# Designing a minibinder against Alba from Ignicoccus

Alba, a DNA/RNA-binding protein from Ignicoccus, presents a site where nonpolar side chains from a helix and neighbouring strands lie among polar and charged groups. The chemical problem is to cover the greasy surface without leaving those groups stranded from both water and a partner.

Target sequence: MTKEVIVVRDKPVSEYVLNAVVAFNSGAEEVEIVGRGRYISKAVVVFNRLRERLEETLKVVNVEIGSEESRRGRPVAYIKIRVTQGL

Starting binder, 64 residues: MTEKEIRNILMSQLDPKDIPEFLYEVLEELIEVAAKKSEEEQVKMIRKTVKVFKENPFDADFDQ

Predicted structure:
Amino acid sequence: MTKEVIVVRDKPVSEYVLNAVVAFNSGAEEVEIVGRGRYISKAVVVFNRLRERLEETLKVVNVEIGSEESRRGRPVAYIKIRVTQGL
Amino acid sequence: MTEKEIRNILMSQLDPKDIPEFLYEVLEELIEVAAKKSEEEQVKMIRKTVKVFKENPFDADFDQ
């Protein structure tokens, strides 16, 4: 399995975008961009920036919007965007 | 279900003011992907998505 998971937090957007590009260049078949709670908007920015860079070669394989329970029982929203370099 | 049908269902259950602007394009991508799944999976995806938007747990602190 060749899927790279990028969890978006405090690092600069450009670093996450670079990591995604490097993953594809290193042979990853898919990259999954994950954002939780306050990081969801930043994860979308990462996705949009990556899409701008890769243009038509980027394909969205799946999008999941949901919530999960934290250890303290509080719902926390998440987004998971799975992409590949298309044919 | 088609993309049009899925979009209509989502929009009928969501208030536009409950949809953060940064998610509009991602929601369209979700709709496109969902159209390729079985009807049972489509229903599950729709219910899950609607629940999250109604809870409105999206928090965007990055402007600060």

Binding was never measured; all structures and outcomes here came from computational prediction.

The starting binder laid its second helix across the target's I40, S41, V44, V63 and I65, while binder residues E25 and E29 formed salt bridges with target R51. Its third helix and C-terminal loop also touched the site. Each variant was made from, and compared with, the best design so far, called the parent sequence. All edits were in the binder.

## 1. F58→L

Modelling F58→L suggested essentially unchanged binding. In the C-terminal loop, phenylalanine had touched target I40 and A77. The smaller leucine reached only A77, which binder P57 no longer met. These contacts apparently mattered little in this pose, and the edit was not kept.

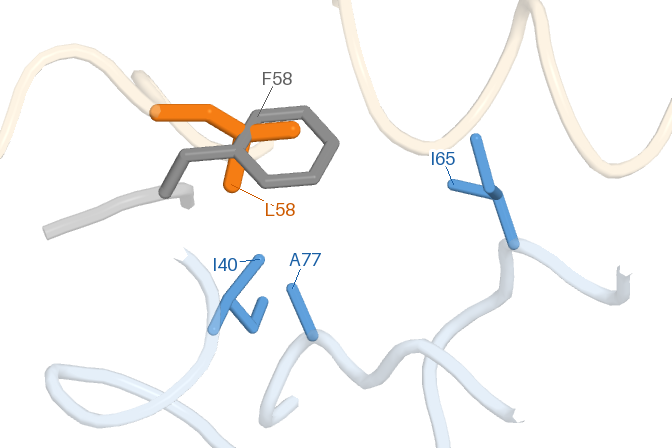
F58→L beside target I40, I65 and A77, with the old side chain gray, the new one orange and the target's residues blue. Throughout, dashed lines are the polar contacts of just the one model drawn; some don't hold up in repeat predictions, and the text doesn't count them.

## 2. F22→H and Q64→N

Introducing F22→H and Q64→N improved predicted binding. F22, in the second helix, had rested against target I40, S41 and V44. In a shifted pose, histidine gave up I40 but hydrogen-bonded to S41 and made a backbone-mediated hydrogen bond with target N48. A polar ring plausibly suited this mixed surface.

At the binder's tip, N64 grazed target V13 and R49, where glutamine had made no lasting contact, and binder V26 gained target F47 and V63. Neither edit could be credited alone; both entered the parent sequence.

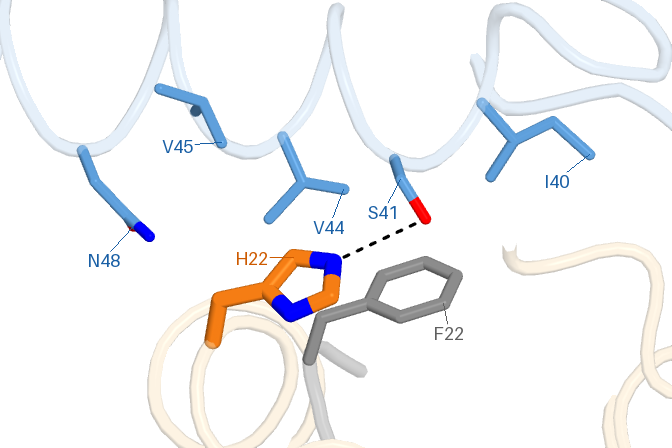
F22→H with target I40, S41, V44, V45 and N48.

## 3. F58→L

On the new parent sequence, predicted affinity following F58→L turned out higher. Leucine kept phenylalanine's contact with target I40 and added a backbone hydrogen bond to target S41. Binder A60 also bonded to S41, and D63 paired with target R49, although the salt bridge from binder K48 to target E64 was lost.

The smaller side chain may have let the loop settle against the target helix. An edit that had been neutral in one background helped in another, and it was carried forward.

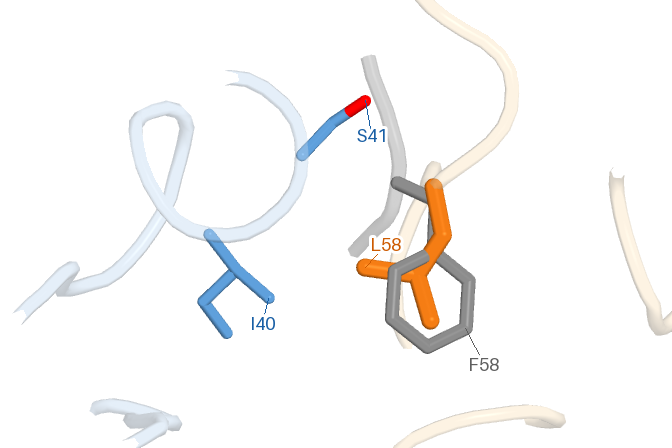
F58→L with target I40 and S41.

## 4. F62→R

The F62→R variant's predicted affinity sank far below that of the parent sequence. The loop's phenylalanine had lain against target S41 and K42, whereas arginine found no stable partner, and the links made by binder A60 and D63 disappeared. The ring had probably anchored the loop, a job poorly suited to a flexible, charged side chain. F62 was retained.

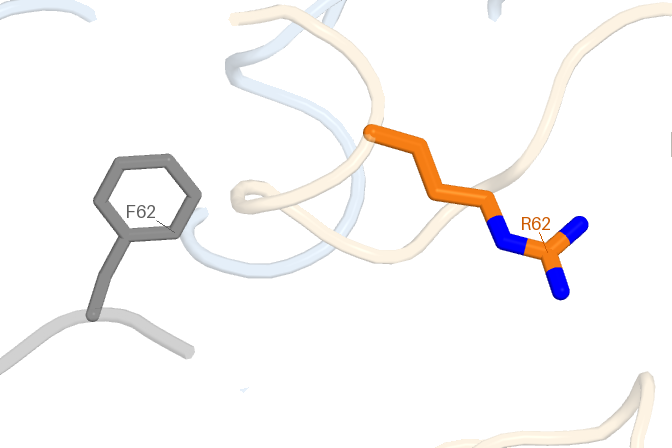
F62→R, with the old binder laid onto the new pose and no target residue near enough to draw.

## 5. E29→F and F62→D

Under E29→F and F62→D, computed affinity went down. In the second helix, phenylalanine traded glutamate's salt bridge with target R51 for packing against target V44, F47, V63, I79 and I81. Aspartate at 62 held no contact. The binder shifted, and H22 lost its hydrogen bonds. The new nonpolar packing apparently did not offset these losses, though the blame could not be divided between the edits. Both were dropped.

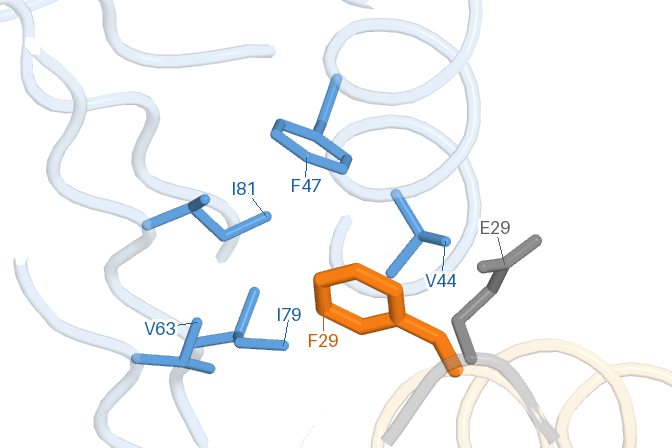
E29→F with target V44, F47, V63, I79 and I81, the old binder overlaid on the new pose.

## 6. V33→I

Modelling V33→I suggested about the same binding. Valine, further along the second helix, had touched N62 on a target strand, and isoleucine reached target V63 as well. There seemed to be room for an extra carbon but little reward for it, so valine stayed.

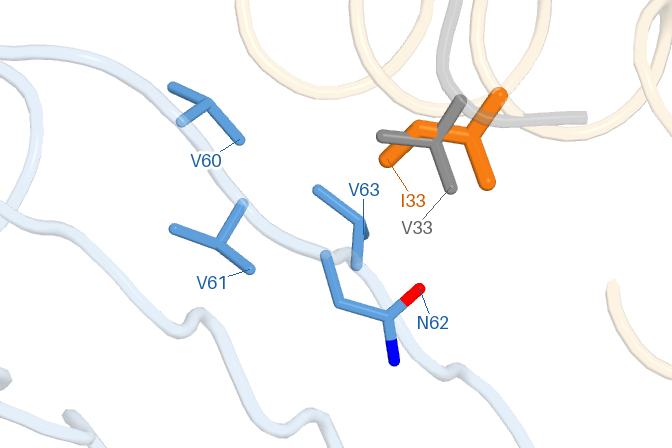
V33→I alongside target V60, V61, N62 and V63.

## 7. V33→Y

Introducing V33→Y brought a steep decline in predicted binding. Where valine had sat against target N62, tyrosine's contacts could not be assigned, because the complex had no reliable predicted arrangement. The ring may have been too bulky for a position that accepted isoleucine. The edit was discarded.

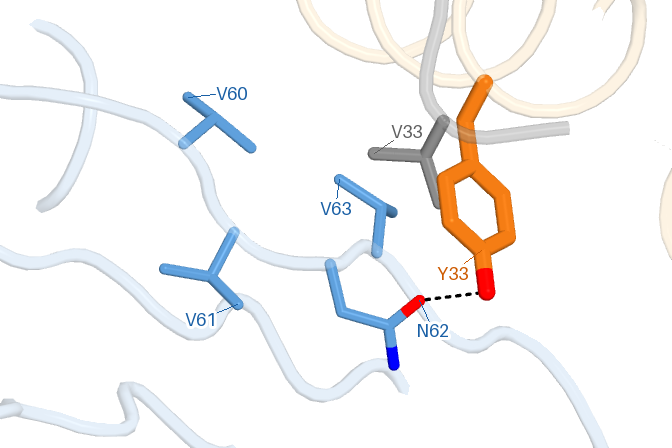
V33→Y near target V60, V61, N62 and V63.

## 8. E29→D

Predicted affinity following E29→D turned out lower. Aspartate kept both the salt bridge to target R51 and the contact with target V60, so the contacts alone did not explain the drop. Its shorter reach or weaker preference for helices might have been responsible. Glutamate remained.

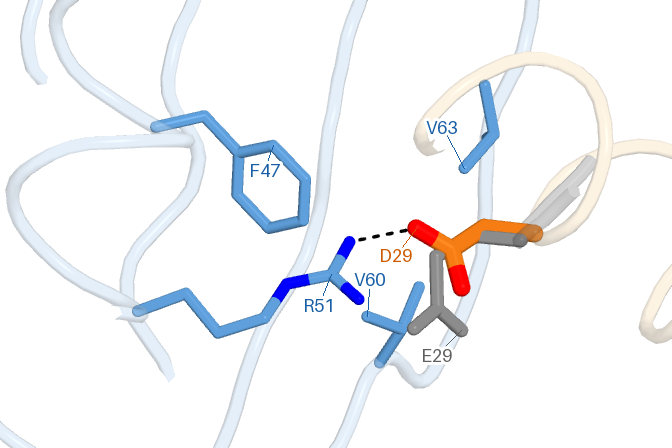
E29→D with target F47, R51, V60 and V63.

## 9. L23→W

The L23→W variant's affinity probably stayed level with that of the parent sequence. Leucine, in the second helix, had touched only target V44. Tryptophan also covered target I40, S41 and I79 and hydrogen-bonded to S41. However, binder L30 lost target I65, L58 lost I40, and A60 lost its bond to S41. The large ring seemed to gain contacts at its neighbours' expense, and it was not adopted.

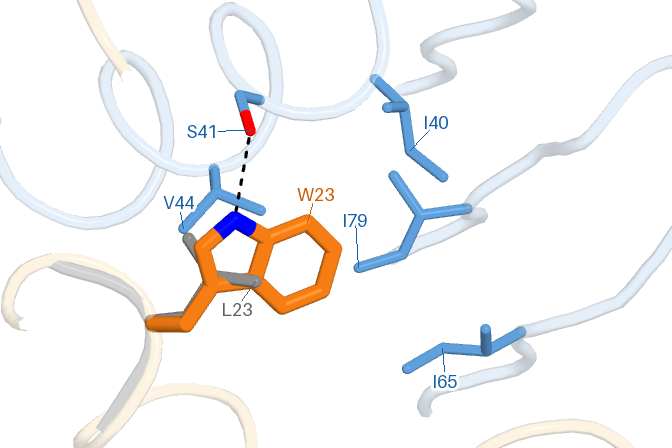
L23→W with target I40, S41, V44, I65 and I79.

## 10. L58→Y

Under L58→Y, computed affinity fell sharply. Leucine had provided packing on target I40 and a backbone hydrogen bond to S41, but tyrosine touched only target A77. The pose moved, breaking the bonds from binder A60 to S41 and from H22 to target N48. As in variant 3, this loop arrangement appeared to prefer leucine to an aromatic ring, and L58 stayed.

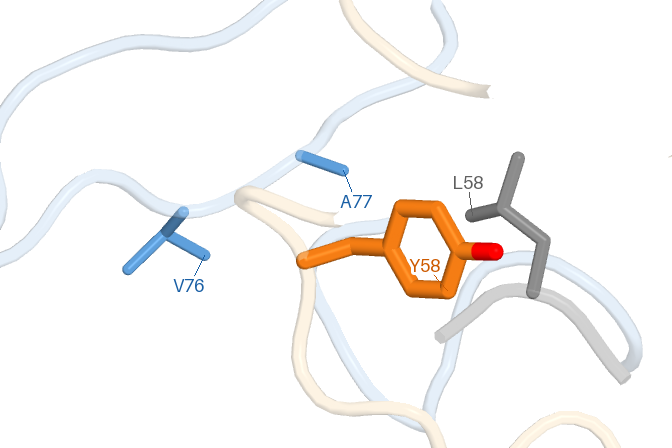
L58→Y with target V76 and A77, the old binder superimposed on the new pose.

## 11. L30→G

Modelling L30→G suggested much poorer binding. From the second helix, leucine had covered V63 and I65 on the target's strand. Glycine scarcely reached V63, and the binder shifted. Removing the side chain probably left nonpolar surface uncovered, and glycine may also have loosened the helix. Leucine was kept.

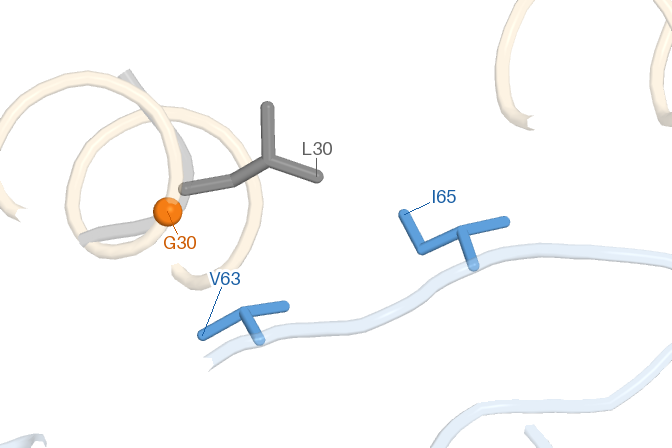
L30→G opposite target V63 and I65.

## 12. E29→M

Introducing E29→M caused a large decline in predicted binding. Methionine gave up target R51 and V60 for target V44, F47, V63 and I81. The binder moved, and H22 lost its bonds to target S41 and N48. This echoed variant 5 with no accompanying edit, suggesting that a nonpolar residue here drew the helix out of position. It was not kept.

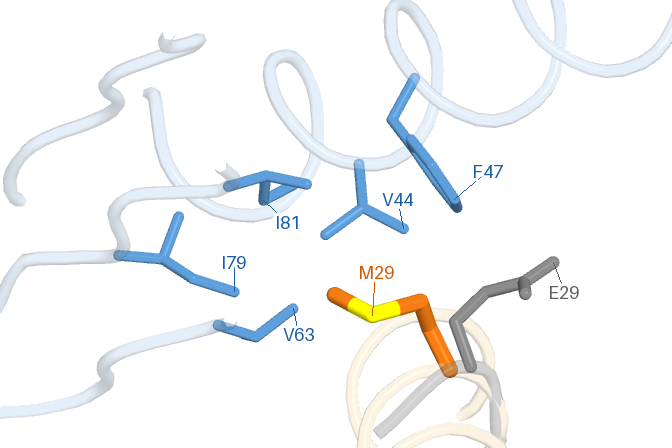
E29→M with target V44, F47, V63, I79 and I81, the old binder laid onto the new pose.

## 13. L23→M

Predicted affinity following L23→M turned out higher. Methionine touched target V44 just as leucine had, and the differences lay elsewhere. Binder T49 and F53, in the third helix, gained target I65. The backbone bond to target S41 passed from binder A60 to D59, while D63 lost its salt bridge.

A flexible, unbranched side chain may have let the helices seat better, although the contact at 23 itself offered no explanation. This variant became the parent sequence.

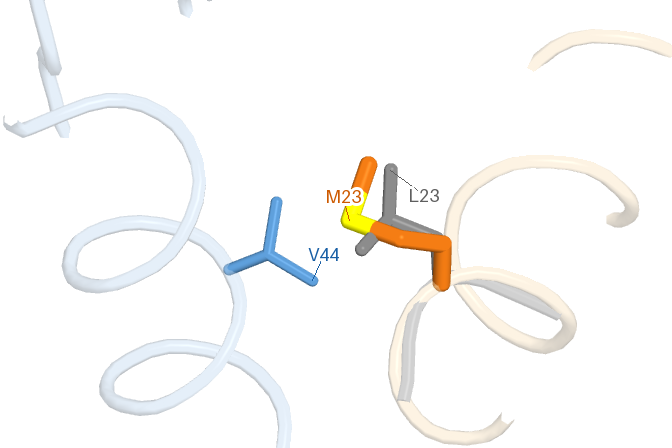
L23→M beside target V44.

## 14. E29→I

The E29→I variant's predicted affinity sank far below that of the parent sequence. Isoleucine lay against target V44 and F47 in place of R51 and V60. The pose shifted again, costing binder H22 its bond to target S41 and its packing on V44 and V45. Binder E32 picked up a salt bridge with R51, but that apparently could not substitute for one made from position 29. The edit was dropped.

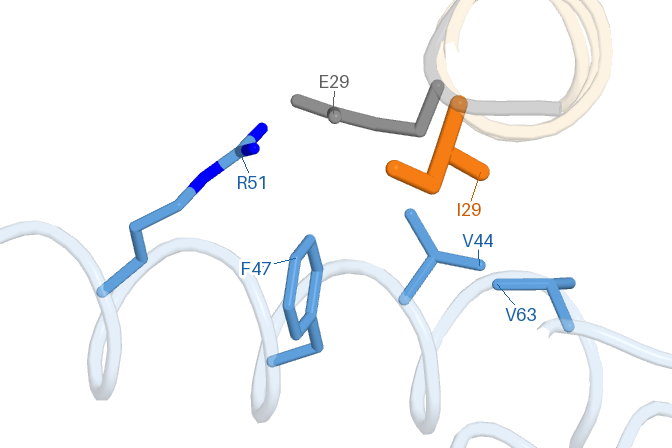
E29→I with target V44, F47, R51 and V63, the old binder overlaid on the new pose.

## 15. P57→D

Under P57→D, computed affinity went down. Neither residue at this loop position held a contact with the target, yet the binder moved and H22 lost target V44, V45 and N48. Proline restricts the backbone, so it may have helped indirectly by shaping the loop. It was retained.

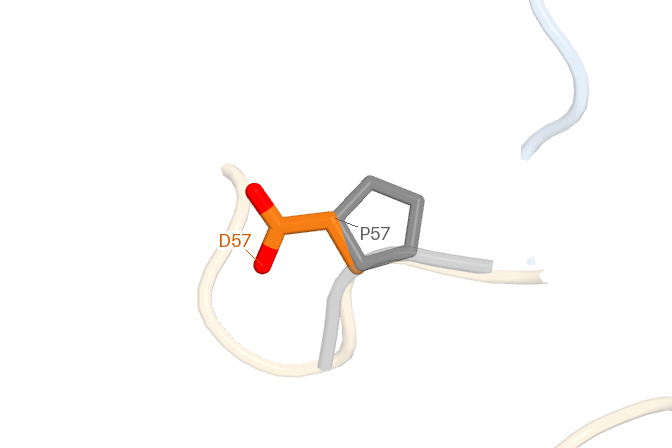
P57→D, with the old binder superimposed on the new pose and no target residue within drawing range.

## 16. D59→K and A60→P

Modelling D59→K and A60→P suggested poorer binding. Lysine preserved the backbone hydrogen bond to target S41, and proline brushed S41 where alanine had brushed both S41 and V45. Further along the loop, binder F62 came away from target S41 and K42. Either the reversed charge or the stiffer backbone could have displaced it. Neither edit was kept.

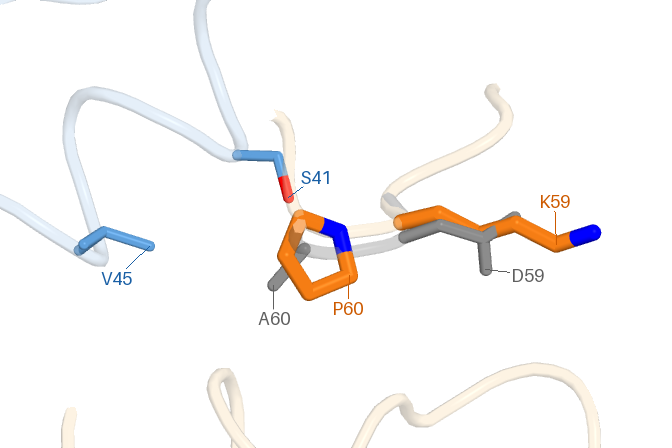
D59→K and A60→P with target S41 and V45.

## 17. D61→N

Introducing D61→N improved predicted binding. Neither side chain made a persistent target contact, but binder F62 exchanged target S41 for V13, and binder N64 gained a hydrogen bond to the backbone of target D10. Removing a charge from this acidic tail may have let it lie differently against the target. The edit joined the parent sequence.

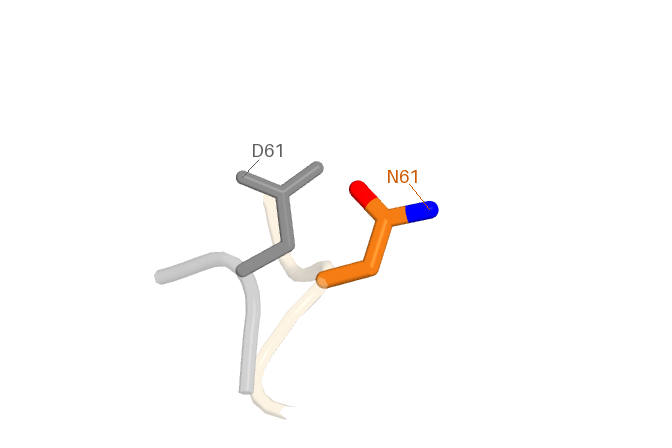
D61→N, with no target residue close enough to be shown.

## 18. E29→Q and L58→F

Predicted affinity following E29→Q and L58→F turned out lower. Glutamine kept target V60 and gained F47 but, lacking a charge, lost the salt bridge to R51. Phenylalanine touched target I40 and S41 without leucine's backbone hydrogen bond. Binder T49 and F53 also left target I65, and N64 left target D10. Both edits removed a polar link, but their effects could not be separated. The parent sequence stood.

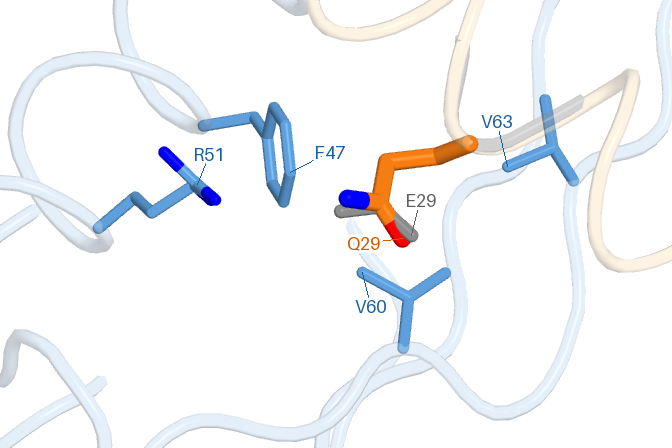
E29→Q with target F47, R51, V60 and V63.

## What this target wants from a binder

The best design was variant 17, carrying F22→H, L23→M, F58→L, D61→N and Q64→N. It was predicted to bind far better than the starting design, with a confidently modelled interface.

Final sequence: MTEKEIRNILMSQLDPKDIPEHMYEVLEELIEVAAKKSEEEQVKMIRKTVKVFKENPLDANFDN

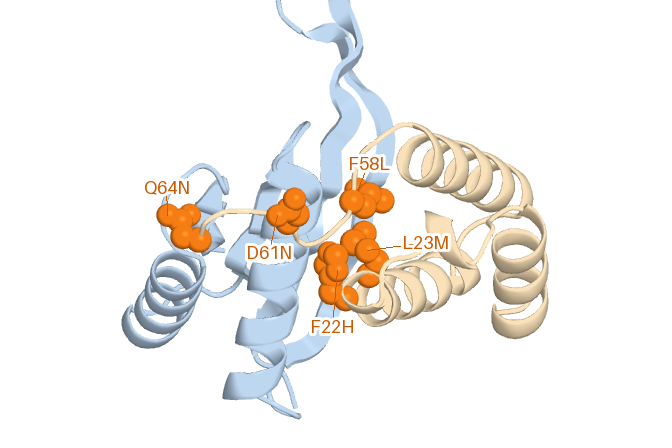
The final complex, with the target pale blue, the binder pale orange and the side chains that differ from the start as orange spheres.

The predictions favored a nonpolar centre bordered by well-placed polar groups. Binder M23, V26 and L30 covered the patch around target V44, F47, V63 and I65, with T49, V52 and F53 also meeting I65. Valine or isoleucine suited position 33. At the border, the predictions favored glutamate at 29, which joined E25 in pairing with target R51. Binder H22 bonded to target S41 and N48, though it was only introduced together with N64.

In the C-terminal loop, the predictions favored proline at 57, leucine at 58, neutral asparagine at 61 and phenylalanine at 62. That arrangement put the backbone against target S41 and let binder N64 reach target D10, V13 and K42.

The predictions disfavored glycine at 30, tyrosine at 33 or 58, arginine at 62, and shorter or nonpolar replacements for E29. Extra hydrophobic contact brought no predicted gain when it displaced the interactions that held the binder in position.